User: A loop proline lies at the heart of the site on this target, an ImmA/IrrE family metallo-endopeptidase from unclassified Candidatus Eisenbacteria.
Target: MDHARREPTGRGGRRSGTRRQATRLEQLAMDLGPLKPRWRFSRLVLRSPHAPRIRERLEYVRGFFPEIDGLTIAVGLAKKRGVLGWGSLDPEAPGVWVRPRRIDSFTVAHEFTHLLQARRLVPGGERACDLWALARSPLLVDRPPCYLRLPAELSRLDRLDARQATLLHAAARAAIAARHRGERRYLLRFERELAGAWERSLESRGARVSSPRRAVAGGRRDRWSA
Starting nanobody: QVQLQESGGGLVQPGGSLRLSCAASGFTFSDSPLYWVRQAPGEGREWVSVISHDGNSKYYADSVKGRFTIARDNVKNTLYLLMDSLKSDDTAVYYCAARVLNVARRRHSDHWGQGTQVTVSS

Here is the predicted structure of the unmutated complex.
Amino acid sequence: MDHARREPTGRGGRRSGTRRQATRLEQLAMDLGPLKPRWRFSRLVLRSPHAPRIRERLEYVRGFFPEIDGLTIAVGLAKKRGVLGWGSLDPEAPGVWVRPRRIDSFTVAHEFTHLLQARRLVPGGERACDLWALARSPLLVDRPPCYLRLPAELSRLDRLDARQATLLHAAARAAIAARHRGERRYLLRFERELAGAWERSLESRGARVSSPRRAVAGGRRDRWSA
Amino acid sequence: QVQLQESGGGLVQPGGSLRLSCAASGFTFSDSPLYWVRQAPGEGREWVSVISHDGNSKYYADSVKGRFTIARDNVKNTLYLLMDSLKSDDTAVYYCAARVLNVARRRHSDHWGQGTQVTVSS
């Protein structure tokens, strides 16, 4: 797997001394200078027919990760079978590698979270990476995480809708809050929070009632399933 | 209708301290990363510090690391910058900025306050 070496950055390149008054629109669109990451795209990315979508997804997800502003980030293609994406754990060589044909926001968020793990801003390991990526924003949760235990119905989905994303996000925030209070088994807390929220979601939507404690003589469902 | 209003600037001697505040409205404050950016006379804008939406990740420019502290209060919708050990090089207009997502357009935009002057006079 190709990943770019981190190049030394001499914080040069301040804008020239020429000044002009910024209009309100220009101020709203003004680049924060070295706060935005610089992308170093591999030749394979640049030649890919998917390059515009790769760039769009990186820029969208970047907005949620101020911690990576100011980095020069290598961007490559993940070519290994069975790998959705890859993120460097070397703080001197930040890089992300993505599949060219499918770029989920959550996959990119997971790989950016690896960049935070490299800097010790997030606990290590893939389960923590998923958990912190889920907690970043529900808008990034467009697919199920790979390393956390979920209700089977959620884990099978190819894409998540906004309600499902919100449930996963909230459970992750609750688990991280529990960890901050000293709870050691916070991943189990995530699983329990999600399972409970998922069950309540099914009941509020009028989904199948899964409590057939009353015997159904005659094969008819009771009115409680309305 | 994003609004950001800085306060707390002023004149201070080298080695002194100031606390800047930024009151925010017109967007979901707790969903947005927040920034302090400064601009010295005759210079381009320089980022100073960044804080994640939940306050758990903080980042500082090398020039202020160890002297400045960023914080946010998501209940009061207020961003802070505590500046200690001020030097003449810290003289600048300090801007509060927010990165706000336009959900319909799937685009982030940065919004700025009008700035507050900090002058460190030797």
How do they meet?

Advisor: All structures and binding outcomes here are computed, not measured. Numbering runs sequentially along each chain, without an antibody scheme.

That proline, target Pro66, lies against the binder's Pro33 and Tyr35 in CDR1 and Val50 in CDR2. Target Asp69 takes a hydrogen bond from binder Tyr35 and a salt bridge from Arg99 in CDR3. Further along CDR3, Leu101, Arg106 and His108 cover the target helix carrying Tyr60, Gly63 and Phe64. This design is the first incumbent.

User: Rate tryptophan in place of Tyr35, with glutamine in place of His108, as changes to the binder.

Advisor: Very harmful to predicted binding. Tyr35 gives up the hydroxyl that can bond to target Asp69, and His108 the ring resting on target Tyr60, Gly63 and Phe64. The candidate cannot be placed reliably, so neither change can be singled out.

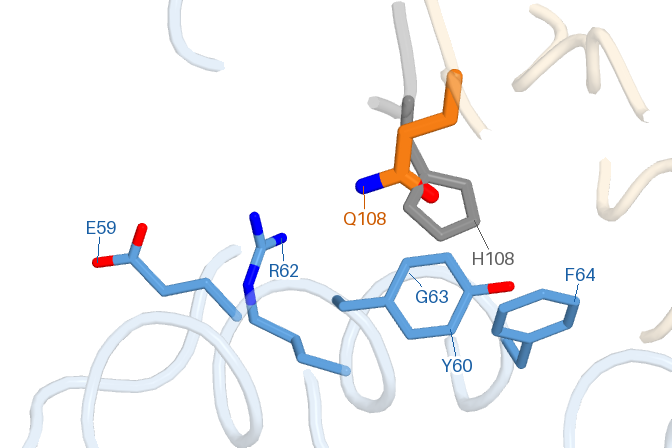
Glutamine (orange) in place of His108 (gray), laid onto the earlier pose, with target Tyr60, Gly63 and Phe64 in blue. Dashes in these pictures mark polar contacts in a single prediction; the description keeps to bonds found in a majority of the models.

User: Does phenylalanine in place of Arg106 outperform the incumbent?

Advisor: No, it is predicted to underperform badly. Arg106 lies against target Tyr60 and pairs with target Glu56, despite the like charge of target Arg57 nearby. Losing that salt bridge may contribute, but there is no dependable pose to show what phenylalanine does.

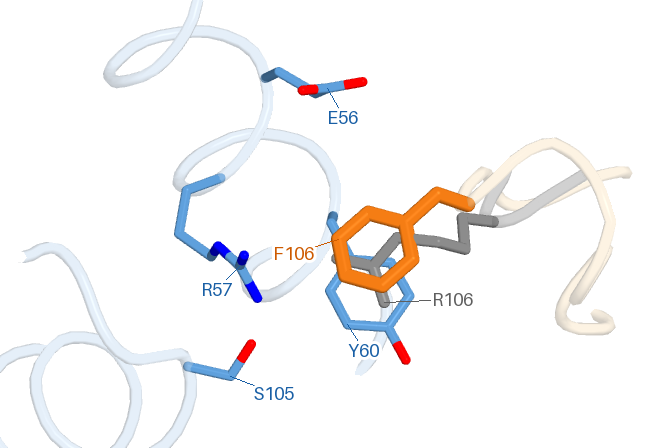
Phenylalanine in place of Arg106, with target Glu56, Arg57 and Tyr60.

User: Quick check on phenylalanine in place of Val50 and serine in place of His108: gain, loss, or wash?

Advisor: A large predicted loss, with the binder's position left uncertain. Phenylalanine may be too bulky where valine meets target Pro66, or serine too small to cover target Gly63 and Phe64.

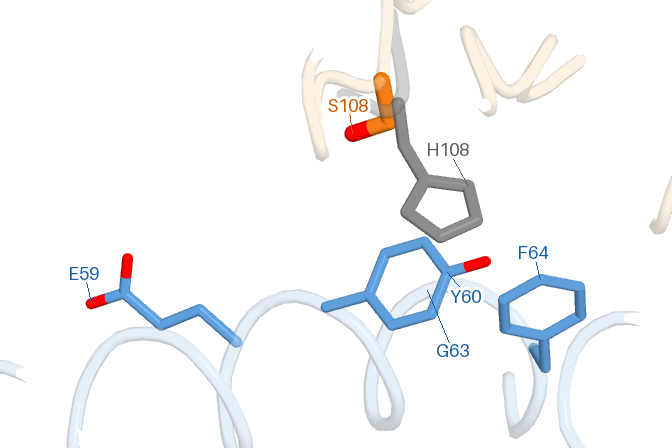
Serine in place of His108, laid onto the earlier pose, with target Tyr60, Gly63 and Phe64.

User: Rate methionine in place of Leu101 with tryptophan in place of Ser109.

Advisor: Very harmful, by prediction. In the incumbent's CDR3, Leu101 touches target Phe64, while Ser109 has no lasting partner. No trustworthy arrangement emerges for the candidate, so contacts cannot explain the drop. The starting design stays.

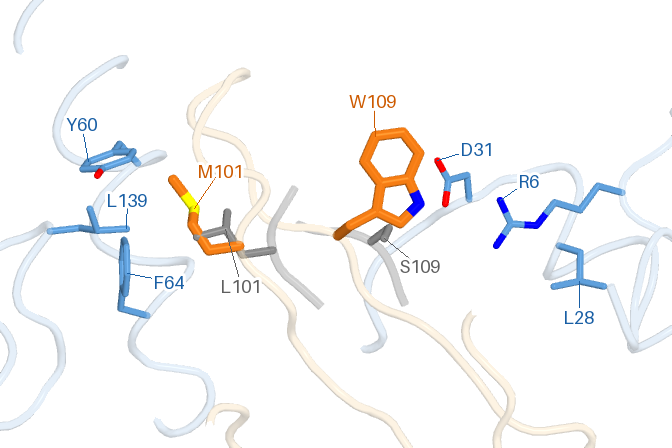
Methionine in place of Leu101 and tryptophan in place of Ser109, with target Leu28, Tyr60 and Phe64.

User: Does phenylalanine in place of His108 beat the incumbent?

Advisor: Yes, it is predicted to bind better and becomes the incumbent. Phe108 still covers target Gly63 and Phe64, without histidine's hydrogen bond to the backbone of target Tyr60. The binder shifts, bringing its Leu101 onto that tyrosine and parting its Arg106 from target Glu56, so that salt bridge appears dispensable here. Glycine leaves an open patch on a helix, which probably suits a flat, nonpolar ring.

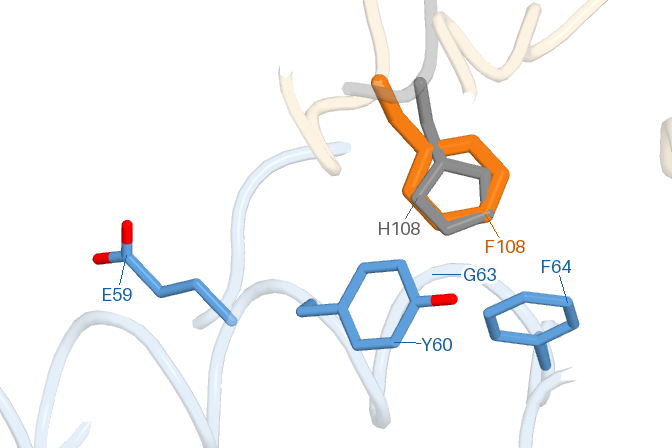
Phenylalanine in place of His108, with target Tyr60, Gly63 and Phe64.

User: Glycine in place of Arg99 and proline in place of Leu101: gain, loss, or wash?

Advisor: A large predicted loss. Glycine forfeits arginine's salt bridge to target Asp69 and its hydrogen bonds to the target backbone at Leu35 and Gly63. Pro101 leaves target Tyr60 and Phe64 for Leu139. The binder finds other contacts around that leucine, but its Pro33 and Tyr35 release the target's Pro66 and Asp69, apparently a poor exchange.

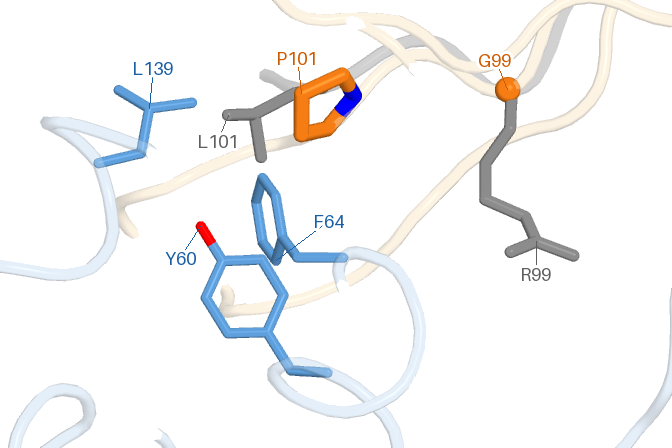
Glycine in place of Arg99 and proline in place of Leu101, the old binder laid onto the new pose, with target Tyr60, Phe64 and Leu139.

User: Rate serine in place of Tyr35 with histidine in place of Asp54.

Advisor: Harmful, the predictions say. The incumbent's Tyr35 touches target Leu32 and Leu35 and bonds to Asp69, whereas serine only grazes target Pro66. In CDR2, His54 reaches target Arg173, but binder Leu101 slips off target Tyr60. Serine's short reach is a plausible cause, though the changes are not separated.

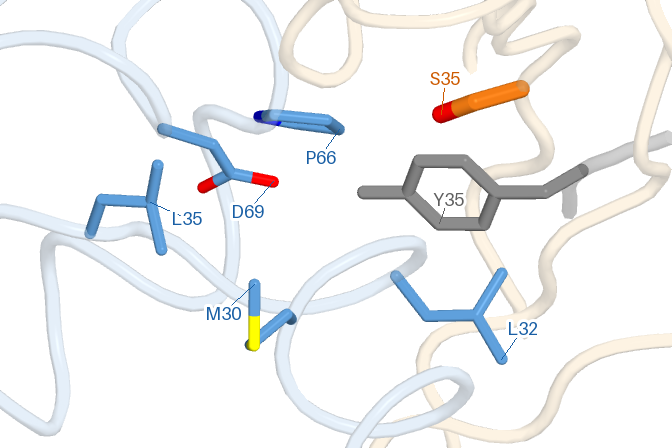
Serine in place of Tyr35, with target Leu32, Leu35, Pro66 and Asp69.

User: Does asparagine in place of Tyr59, with threonine in place of Asp110, outperform the incumbent?

Advisor: Yes, predicted binding improves, and both changes carry forward. In CDR2, Asn59 drops tyrosine's contacts with target Glu67 and Leu121. In CDR3, Asp110 lies against target Leu35, while Thr110 merely brushes target Pro34. Binder Tyr35 also leaves that leucine. These lost contacts do not explain a gain, though removing a charge from beside a nonpolar side chain may help.

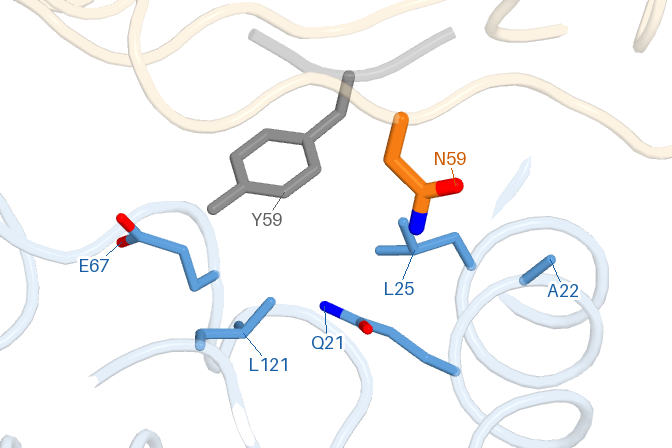
Asparagine in place of Tyr59, with target Glu67 and Leu121.

User: Tyrosine in place of Asn59 and isoleucine in place of Thr110: gain, loss, or wash?

Advisor: A predicted wash, so the incumbent stays. Tyr59 returns to target Glu67 and bonds to its backbone, and Ile110 settles against target Leu35. Since this candidate keeps pace with tyrosine restored, the preceding gain probably owes more to removing Asp110.

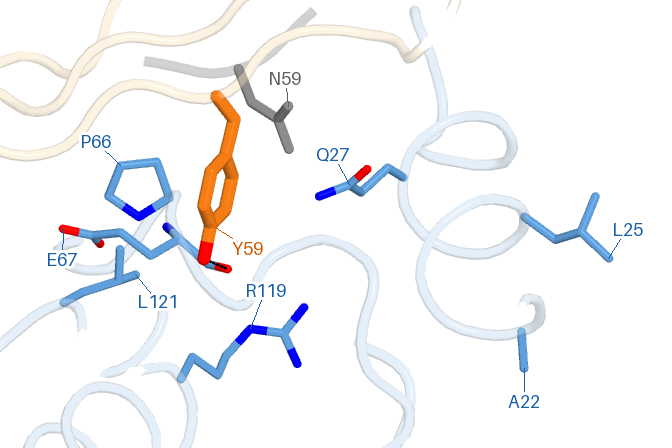
Tyrosine in place of Asn59, with target Pro66, Glu67 and Leu121.

User: Rate arginine in place of Tyr35 with tryptophan in place of Arg99.

Advisor: Very harmful to modelled binding. Arg35 takes over the salt bridge to target Asp69. Trp99 rests on target Lys36, Arg62 and Gly63, but lacks arginine's bonds to the target backbone. This suggests that supplying the charge from elsewhere cannot replace the original hydrogen-bond network.

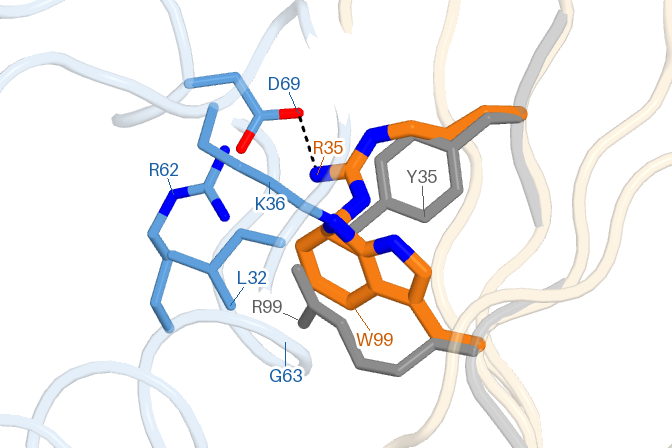
Arginine in place of Tyr35 and tryptophan in place of Arg99, the old binder laid onto the new pose, with target Lys36, Arg62, Gly63 and Asp69.

User: Does leucine in place of Ser57, with glutamate in place of Thr110, beat the incumbent?

Advisor: No, it is expected to bind less well. In CDR2, Leu57 trades serine's hydrogen bond to target Glu67 for packing against that residue and target Leu121. Glu110 meets target Leu32, again putting an acid beside a leucine. As the binder moves, its His53 and Arg99 lose bonds to the target backbone at Arg136 and Gly63, respectively.

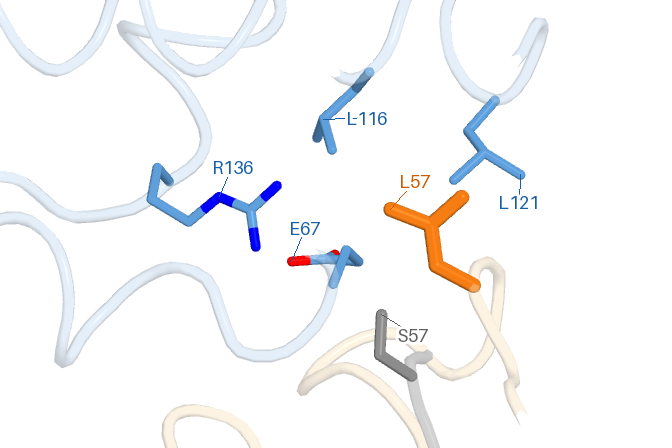
Leucine in place of Ser57, with target Glu67, Leu121 and Arg136.

User: Valine in place of Asn59 and tryptophan in place of Arg99: gain, loss, or wash?

Advisor: A large computed loss. Val59 touches target Glu67, and Trp99 lies against target Lys36 and Arg62. The salt bridge to target Asp69 and arginine's backbone bonds disappear, and binder Pro33 leaves target Pro66. Losing Arg99 is the likeliest cause, since it recurs in heavy losses with different accompanying changes.

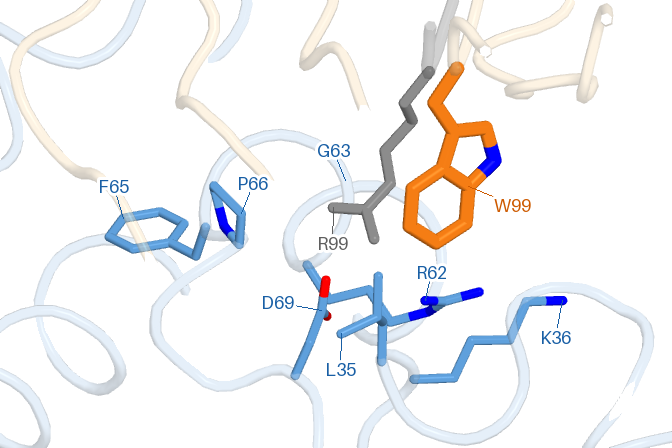
Tryptophan in place of Arg99, with target Lys36, Arg62, Gly63 and Asp69.

User: Rate leucine in place of Ser57 alone.

Advisor: Neutral, by prediction, and not adopted. Packing against target Pro66 and Glu67 seems to offset the lost hydrogen bond. That points to Glu110 as the liability when the two changes come together.

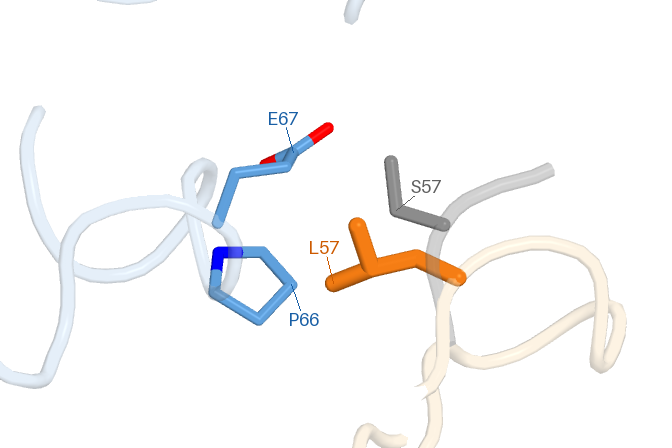
Leucine in place of Ser57, with target Pro66 and Glu67.

User: Does asparagine in place of His53, with phenylalanine in place of Asp54, outperform the incumbent?

Advisor: Yes, by a wide predicted margin, making it the incumbent. Where Asp54 has no stable partner, Phe54 lies against target Pro138, His169 and Arg173. Asn53 only skims target Arg136, giving up histidine's bond to its backbone. In the shifted pose, binder Pro33, Tyr35 and framework Arg45 gain contacts with target Phe64, Pro66 and Asp31, respectively. An aromatic ring plausibly suits the faces of proline, histidine and arginine, although the credit belongs to the pair of changes.

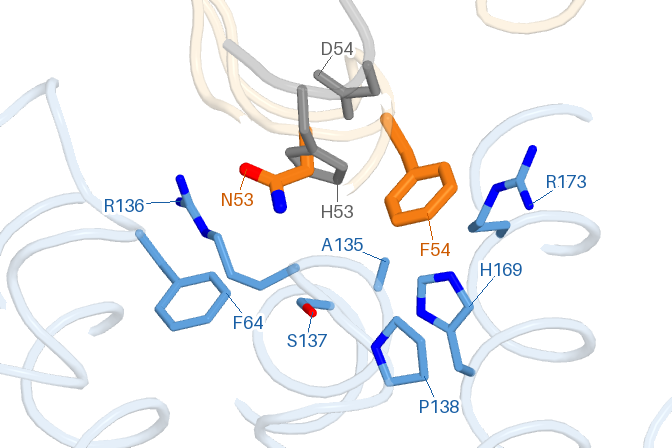
Asparagine in place of His53 and phenylalanine in place of Asp54, with target Arg136, Pro138, His169 and Arg173.

User: Aspartate in place of Phe54 and glutamate in place of Thr110: gain, loss, or wash?

Advisor: A predicted loss. Asp54 forms a salt bridge with target Arg136, and Glu110 bonds to the backbone of target Gly33. However, the ring's packing disappears, and binder Pro33 and Tyr35 come away from target Phe64 and Pro66. The new polar contacts apparently fail to compensate, and either change could be responsible.

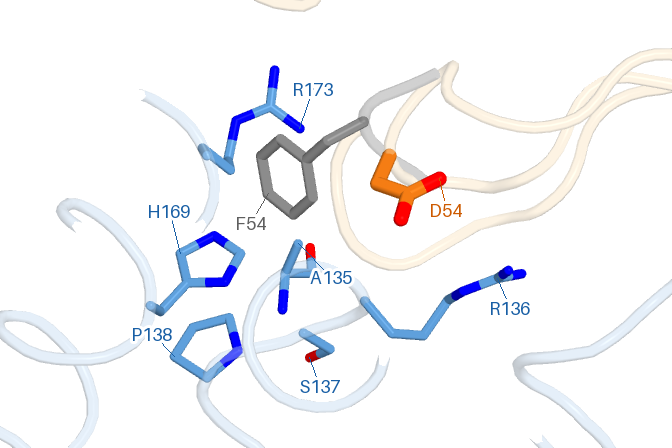
Aspartate in place of Phe54, with target Arg136, Pro138, His169 and Arg173.

User: Which design comes out best, and what does this target want?

Advisor: The best carries Asn53, Phe54, Asn59, Phe108 and Thr110, and is predicted to bind far better than the start, with a confidently modelled interface.
Its sequence: QVQLQESGGGLVQPGGSLRLSCAASGFTFSDSPLYWVRQAPGEGREWVSVISNFGNSKNYADSVKGRFTIARDNVKNTLYLLMDSLKSDDTAVYYCAARVLNVARRRFSTHWGQGTQVTVSS

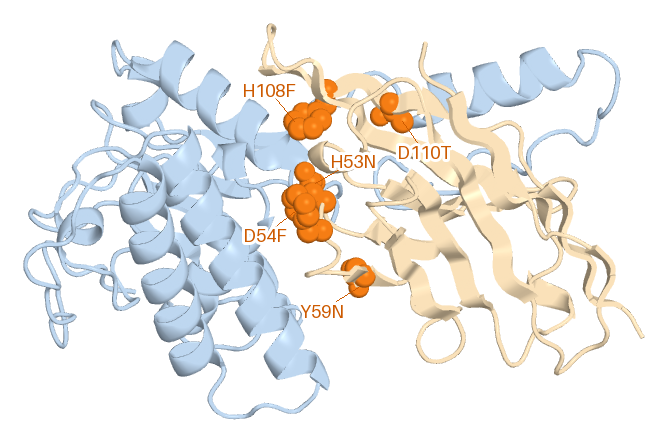
The whole complex, target pale blue and binder pale orange, with side chains that differ from the start as orange spheres.

The predictions favor a polar anchor flanked by rings. At the centre, binder Arg99 and Tyr35 hold target Asp69, with the arginine also bonding to the target backbone, while binder Pro33, Tyr35 and Val50 surround target Pro66. On one flank, they favor phenylalanine at binder position 108, over target Gly63 and Phe64, with Arg106 retained against target Tyr60. On the other, they favor binder Phe54, accompanied by Asn53, against target Pro138, His169 and Arg173.

Binder positions 57 and 59 appear tolerant, and position 110 does best uncharged. The predictions argue against an acid there and against phenylalanine at 106. They also discourage replacing Arg99, Tyr35 or Leu101, although that evidence comes only from paired changes.